The binder covers a largely helical surface of its target, where hydrophobic side chains lie among charged and polar ones. The target is a winged helix-turn-helix transcriptional regulator from a Clostridiales bacterium, or possibly one domain of it, and the binder is a 116-residue nanobody (VHH).

Target sequence: MDNQMLRKASRMLKTMADPTRLRILLVLGEGEISVKELCEQLGMEQSAISHQLSVLRRERLVTSRRQGRNSLYAPCDHHIYTLIDQVREHVEEL

Starting nanobody: QVQLQESGGGLVQPGGSLRLSCAASGDVSKIFSSGWYRQSPGKQRELVATIFVFGLKFHVYSVKGRFTISRENAKNAWYLQMNSLKPEDTGVYYCHARDFSGERSWGQGTQVTVSS

The predicted pose of the binder on its target:
């Protein structure tokens, strides 16, 4: 049981550690955004962004919903931004 | 509880330049992203540019190459340098911040008018 939880935690951290996925999470902190807008903000191809979003969604870091013909993405919860704040604080430590 | 104050708006001819400033006070160490939104007459408020923690910047396509966001951490301030202004850039510009708790803060808005 403890090993299973540790593996889940490790997998989540590995998923967040990728620079591209971290940039996606930062942009999503502004609220719901379409794949098109993510591509524009990050300067990336739609297939690459879609792949990264599928990884993030599988690990339950982001959610999506359909609005008309668009898929809108958002963070699953607020916890990851608290974690990012602690990482920022540590990196800025003198 | 971040308080924001804009300055630098005004009237300018097409092709001109303006620099908007936003001063932040309060819990400024918790700022996750800093940015600018604008609202043109009869339209919804839209994102113009954002600077995130770790230095990631974004400018919407319509202003890319003309507008530049920057942040001065020592002063808890960020700026929007607006060059090659067009009549469609006319609107009320709001500085915006989001903290790590998810709380949003807005300035009062500053009018930018580009007259043809």
């Amino acid at each position: 049981m403890d090993n299973q939880m540790l593996r889940k935690a490790s997998r989540m951290l590995k998923t967040m550690a990728d620079p591209t996925r971290l940039r996606i999470l930062l942009v999503l902190g502004e609220g719901e955004i379409s794949v098109k807008e993510l591509c524009e903000q990050l300067g990336m191809e739609q297939s690459a962004i879609s792949h990264q979003l599928s990884v993030l969604r599988r690990e339950r870091l982001v959610t999506s919903r359909r609005q008309g013909r668009n898929s809108l993405y958002a963070p699953c919860d607020h916890h990851i931004y608290t974690l990012i704040d602690q990482v920022r604080e540590h990196v800025e430590e003198l | 509880q971040v308080q924001l104050q804009e300055s630098g708006g005004g009237l300018v001819q097409p092709g001109g330049s303006l620099r908007l400033s936003c001063a932040a006070s309060g819990d400024v160490s918790k700022i996750f992203s800093s940015g600018w939104y604008r609202q043109s007459p009869g339209k919804q408020r839209e994102l113009v540019a954002t600077i995130f923690v770790f230095g990631l910047k974004f400018h919407v396509y319509s202003v890319k190459g003309r507008f530049t966001i920057s942040r001065e951490n020592a002063k808890n301030a960020w700026y929007l340098q607006m060059n090659s202004l067009k009549p469609e850039d006319t609107g009320v510009y709001y500085c915006h911040a989001r903290d790590f708790s998810g709380e949003r803060s807005w300035g009062q808005g500053t009018q930018v008018t580009v007259s043809s």

All structures and binding effects here are computed, and none is measured. Numbering runs sequentially along each chain and follows no antibody scheme.

Initially, binder F32, F52, F54, L56 and F100 pack across a surface that includes target L26, V27, Y81, I84 and R88. Binder S33 hydrogen-bonds to target E30, and binder K30 forms a salt bridge with target D85. Each design is made from, and compared with, the best so far, called the working design. Mutations always refer to the binder.

## Design 1: R104D

R104D, in CDR3, is predicted to be advantageous. The arginine hydrogen-bonds to the backbone of target E30, whereas the aspartate makes no steady contact, so the contacts do not explain the gain. This becomes the working design.

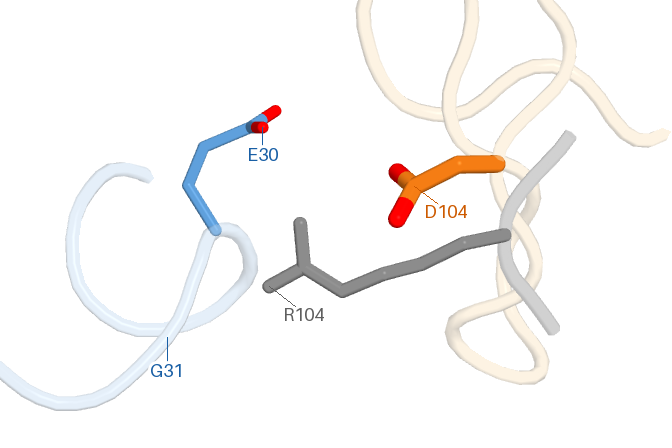
R104D near target E30 and G31, with the old side chain gray, the new one orange and target residues blue. The close-ups each come from a single predicted structure, whose polar contacts are dashed; only those that persist from model to model count as bonds in the text.

## Design 2: S33G/V53A/R98K

S33G/V53A/R98K ranks far lower, and no reliable pose emerges. The mutations span all three CDRs, removing the hydroxyl that bonds to target E30, trimming the valine against target R88 and replacing the arginine that bonds to the target backbone at G29 and E30. Their effects cannot be separated.

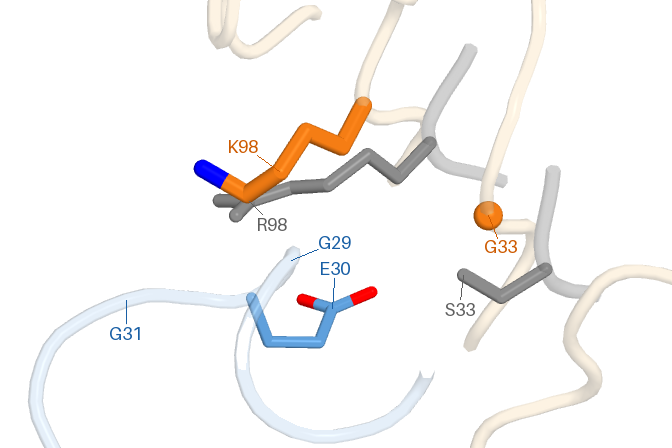
R98K and S33G with target G29, E30 and G31.

## Design 3: F58T

With F58T in CDR2, predicted binding is much stronger. Phenylalanine only packs against target Q41, while threonine also hydrogen-bonds to it, probably a better match for an amide side chain. Binder L56 gains contact with target L42, and binder S29 loses a backbone hydrogen bond to target R88. F58T joins the working design.

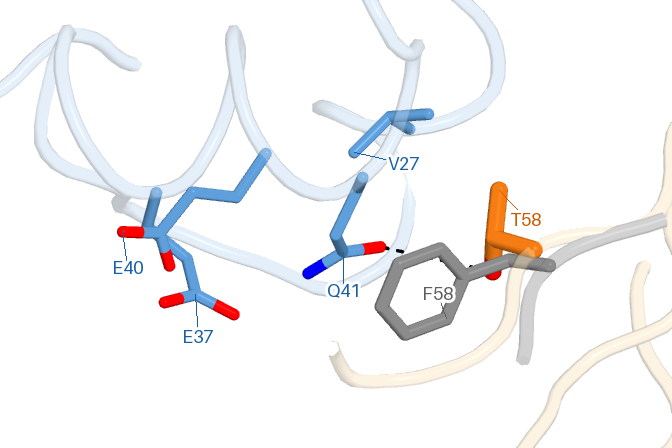
F58T with target V27, E37, E40 and Q41.

## Design 4: F32L/F54L/K57E

F32L/F54L/K57E ranks far worse. Of the target residues, L32 in CDR1 keeps G29 but loses L26 and Y81, and L54 in CDR2 keeps R88 but loses L26 and I84. Binder position 57 has no steady contact either way. Reduced hydrophobic coverage is a plausible cause, although no mutation is isolated.

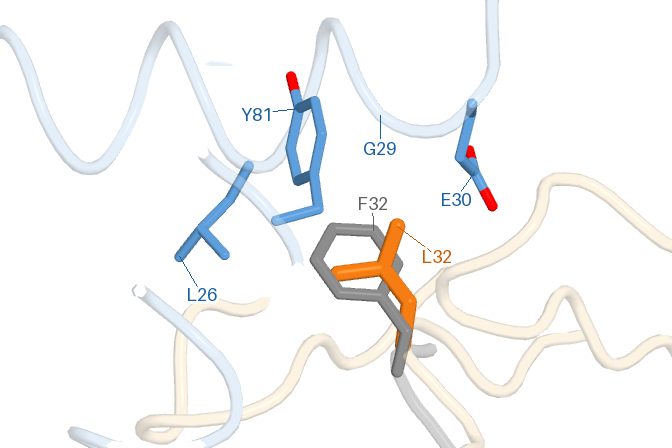
F32L with target L26, G29, E30 and Y81.

## Design 5: V53L

V53L, in CDR2, is predicted to be highly damaging. Leucine extends the valine's contact with target R88 to L26 and D85. However, the salt bridge from binder K30 to target D85 disappears, as does the packing of binder F100 on target I84, suggesting that the longer side chain crowds its neighbors.

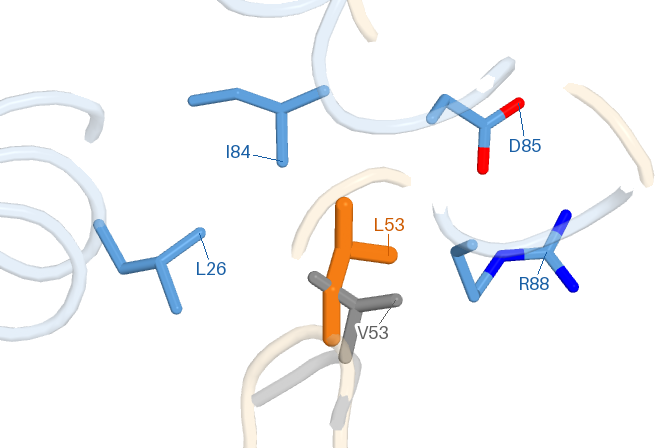
V53L with target L26, I84, D85 and R88.

## Design 6: S29N/F54I/R98G

Predicted binding is much weaker for S29N/F54I/R98G, which has no dependable pose. Binder S29 only grazes target R88, but F54 covers target L26, I84 and R88, and R98 bonds to the target backbone. Losing the ring or the arginine could matter, but neither is tested alone.

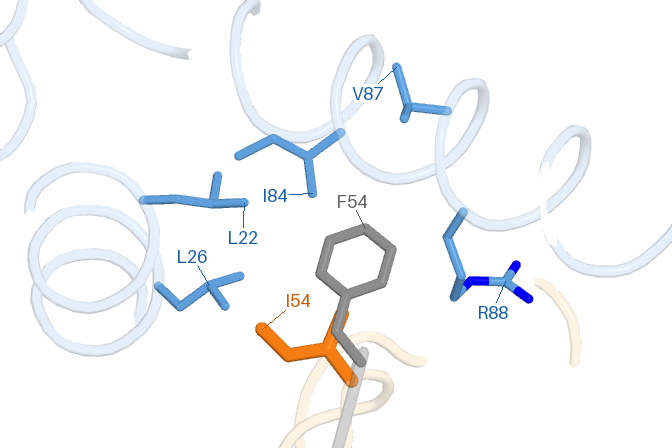
F54I with target L22, L26, I84, V87 and R88.

## Design 7: S101R

S101R, in CDR3, is predicted to be tolerated, ranking about level with the working design, which is retained. Serine just brushes target H78, and arginine finds no steady partner.

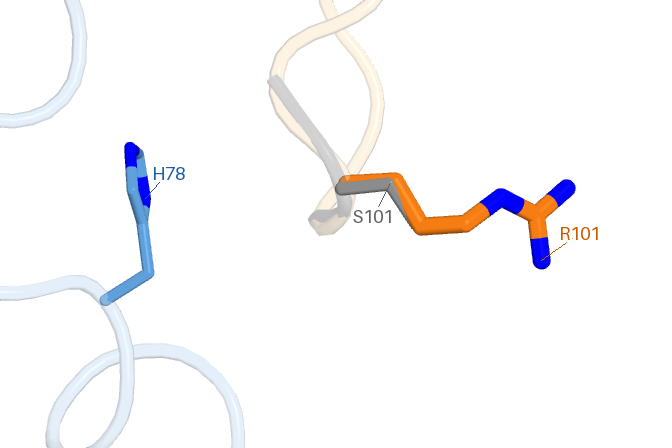
S101R beside target H78.

## Design 8: F32L/F54L/S101R

F32L/F54L/S101R ranks much lower. Both leucines lose target L26, and L54 also loses I84, while R101 merely skims H78. Binder F100 no longer packs on target I84 or R88. Since S101R alone is neutral, the leucine pair is the likely cause, as in design 4.

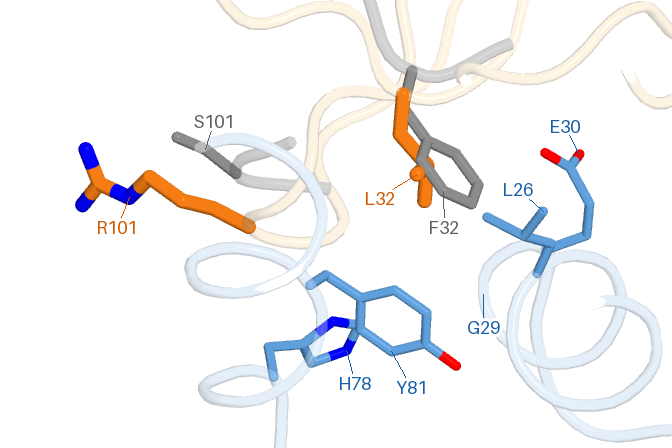
F32L and S101R with target L26, G29, E30, H78 and Y81.

## Design 9: F100Y

F100Y, in CDR3, weakens predicted binding. Tyrosine keeps the packing on target Y81, I84 and D85, but loses R88 and a backbone hydrogen bond to H78. The added hydroxyl may keep the ring from seating as before.

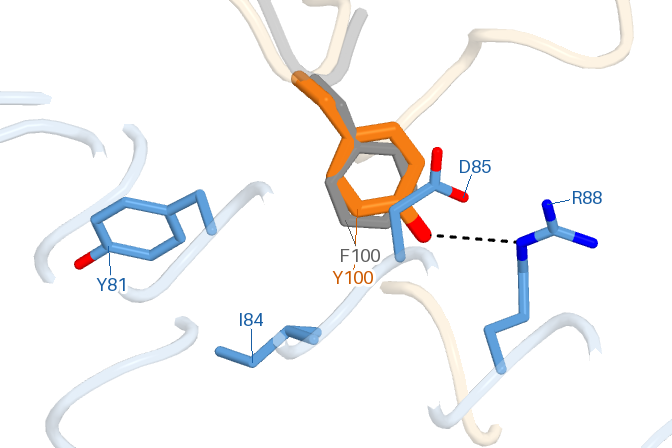
F100Y with target Y81, I84, D85 and R88.

## Design 10: S101A

S101A leaves the ranking essentially unchanged and is not kept. The faint contact with target H78 disappears, so the serine hydroxyl seems to contribute little.

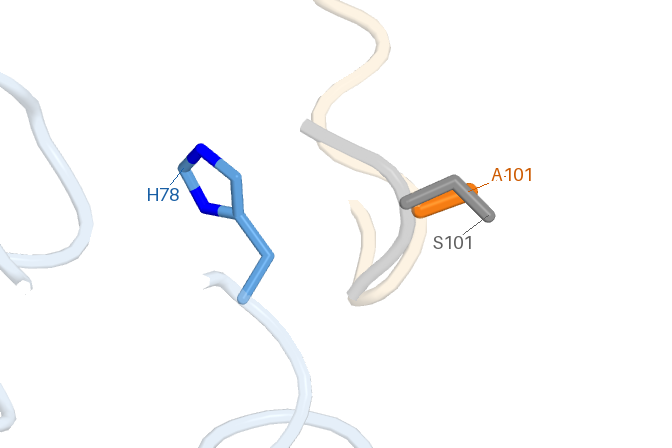
S101A beside target H78.

## Design 11: F32Y

F32Y, in CDR1, ranks far worse. The pose shifts, tyrosine retains target Y81 but loses L26 and G29, and binder L56 leaves target L42. The snug, largely nonpolar site of the phenylalanine appears unable to accommodate a hydroxyl.

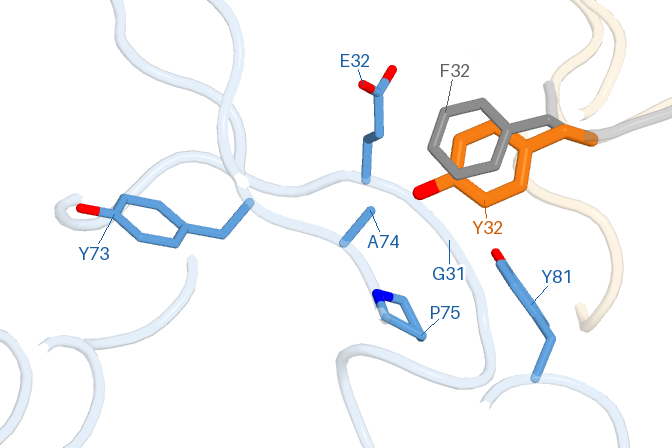
F32Y with target G31, E32, Y73, A74, P75 and Y81, the old binder laid onto the new pose.

## Design 12: S101H

S101H is also predicted to be tolerated, and the working design stands. Histidine makes no steady contact in place of the serine's marginal one with target H78, again suggesting a position outside the main interface.

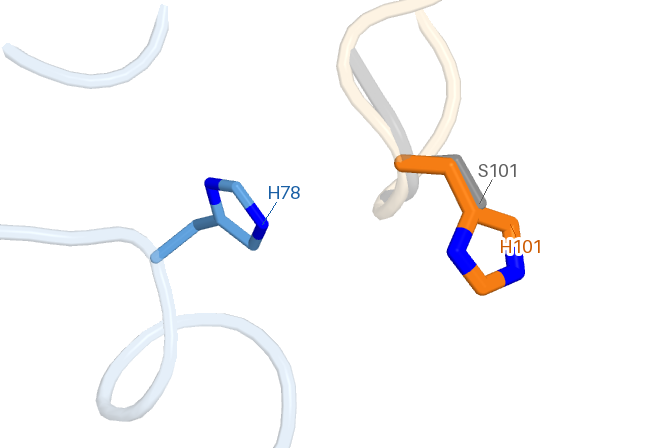
S101H beside target H78.

## Design 13: L56V/H96Y/F100E

L56V/H96Y/F100E is predicted to be severely damaging, and its pose is uncertain. It shortens the CDR2 leucine lying on target R23, L26 and L42, enlarges a CDR3 histidine that scarcely reaches target E30, and replaces the ring on target Y81, I84, D85 and R88 with a charge. This design cannot apportion the loss.

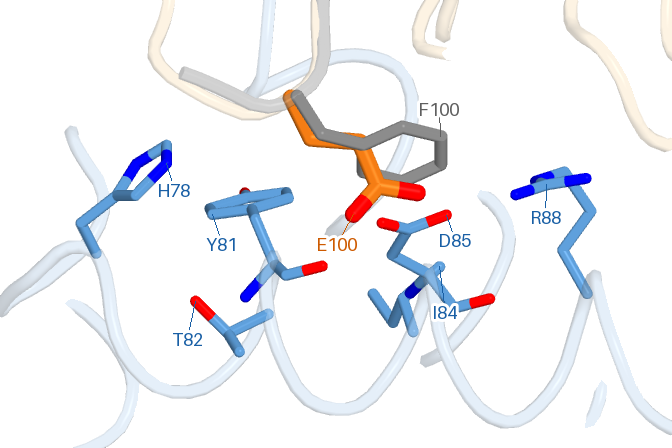
F100E with target H78, Y81, T82, I84, D85 and R88, the variant laid onto the earlier design's pose.

## Design 14: F100E

F100E alone ranks far lower and likewise yields no reliable pose, so it could account for design 13. Glutamate probably cannot replace the ring's packing on target Y81 and I84, and it would bring a negative charge close to target D85.

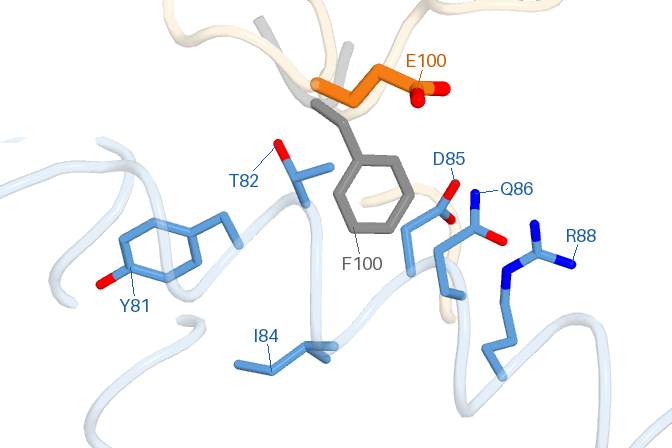
F100E with target Y81, T82, I84, D85, Q86 and R88.

## Design 15: I31Y/R98K/G102L

I31Y/R98K/G102L ranks higher. Position 31, in CDR1, makes no steady contact before or after. In CDR3, K98 packs on target G29 and E30 without the arginine's backbone hydrogen bonds, and L102 packs on target G29, H78 and Y81, where glycine hardly reaches H78.

Binder H96 and framework residue Y37 gain hydrogen bonds to target E30, while the salt bridge to target D85 and the contact with target L42 are lost. The new packing and hydrogen bonds may outweigh these losses, but no single mutation can be credited. All three enter the working design.

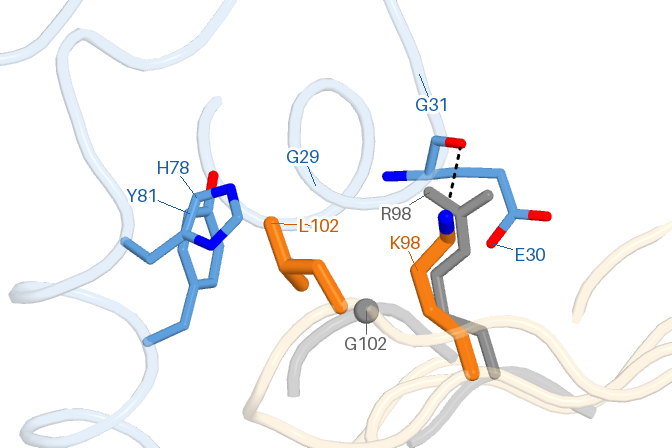
R98K and G102L with target G29, E30, G31, H78 and Y81.

## Design 16: V53W

For V53W, predicted binding is far weaker. Tryptophan keeps target R88 and adds a hydrogen bond to E92, and binder L56 regains target L42. Yet the adjacent binder F54 loses target I84, V87 and R88. As with leucine, extra bulk here seems to displace more valuable contacts.

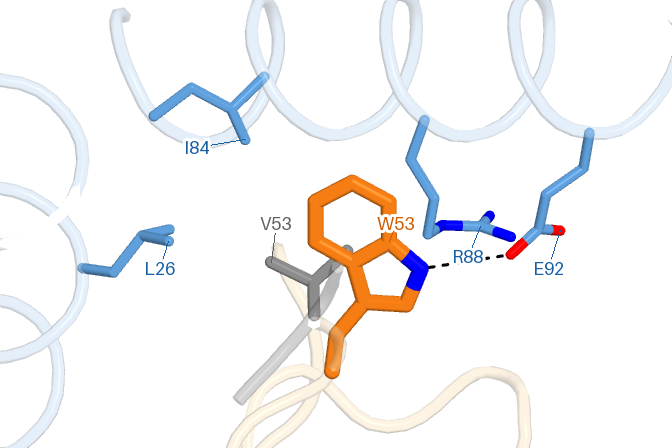
V53W with target L26, I84, R88 and E92.

## Design 17: F32N/T58A/H96T

F32N/T58A/H96T ranks much worse, with no well-defined pose. It removes the ring on target L26, G29 and Y81, along with the side chains that hydrogen-bond to target Q41 and E30. Any of these changes could contribute.

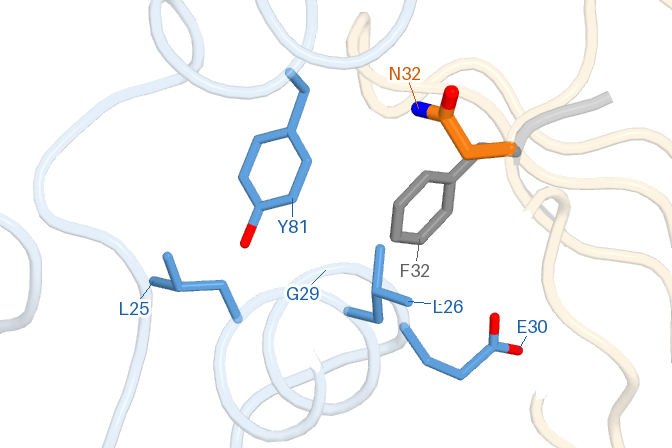
F32N with target L25, L26, G29, E30 and Y81, the variant laid onto the earlier design's pose.

## Design 18: S29W/F32W/T50Y

S29W/F32W/T50Y is predicted to be strongly damaging and gives no trustworthy pose. Large aromatics replace the well-packed binder F32 and two small residues, S29 at the fringe of target R88 and E92, and T50 in CDR2 near target E30. Crowding is plausible but cannot be traced to one site.

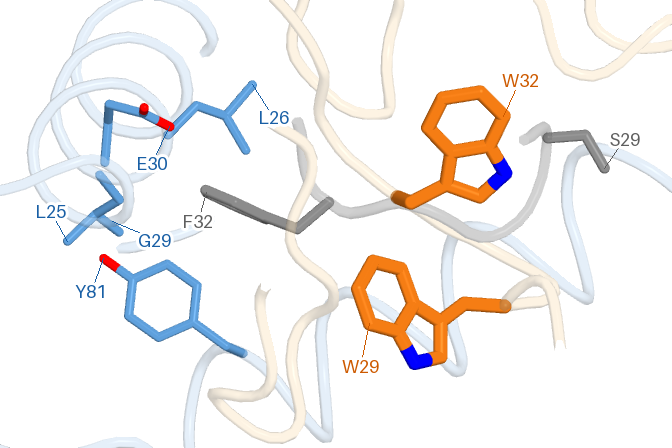
F32W and S29W with target L25, L26, G29, E30 and Y81, the variant laid onto the earlier design's pose.

## The resulting design

Design 15 is the best overall, carrying I31Y/F58T/R98K/G102L/R104D. It ranks far better than the starting nanobody, and its interface is predicted with confidence.

Final nanobody: QVQLQESGGGLVQPGGSLRLSCAASGDVSKYFSSGWYRQSPGKQRELVATIFVFGLKTHVYSVKGRFTISRENAKNAWYLQMNSLKPEDTGVYYCHAKDFSLEDSWGQGTQVTVSS

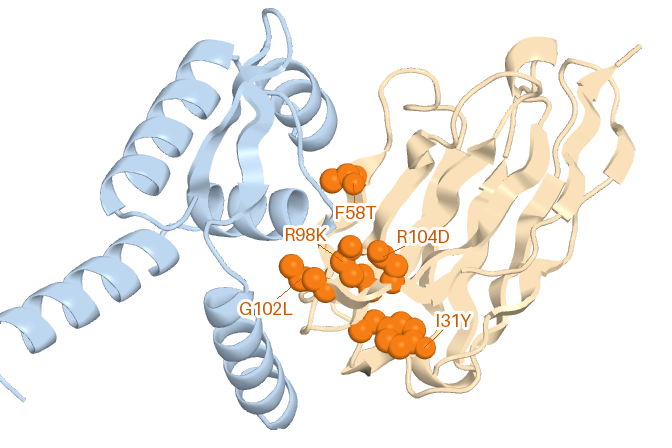
The final complex, with the target pale blue, the binder pale orange and side chains that differ from the start as orange spheres.

The predictions favor hydrophobic coverage of target L26, V27, G29, Y81, I84, V87 and R88. Binder F32 and F100 rank better than their tyrosine counterparts, and F54 appears worth keeping, although it is only changed alongside other residues. F52 and L56 extend this coverage, and L102 adds packing on target H78 and Y81 as part of a favorable combination.

Polar target residues appear to suit hydrogen-bonding partners: binder T58 for target Q41, and binder S33, Y37 and H96 for target E30. Binder position 101 accepts varied side chains without predicted gain. The changes to avoid are a hydroxyl on the ring at binder position 32 or 100, an acid at 100, paired leucines at 32 and 54, and side chains larger than valine at 53, where new contacts come at the expense of neighboring ones.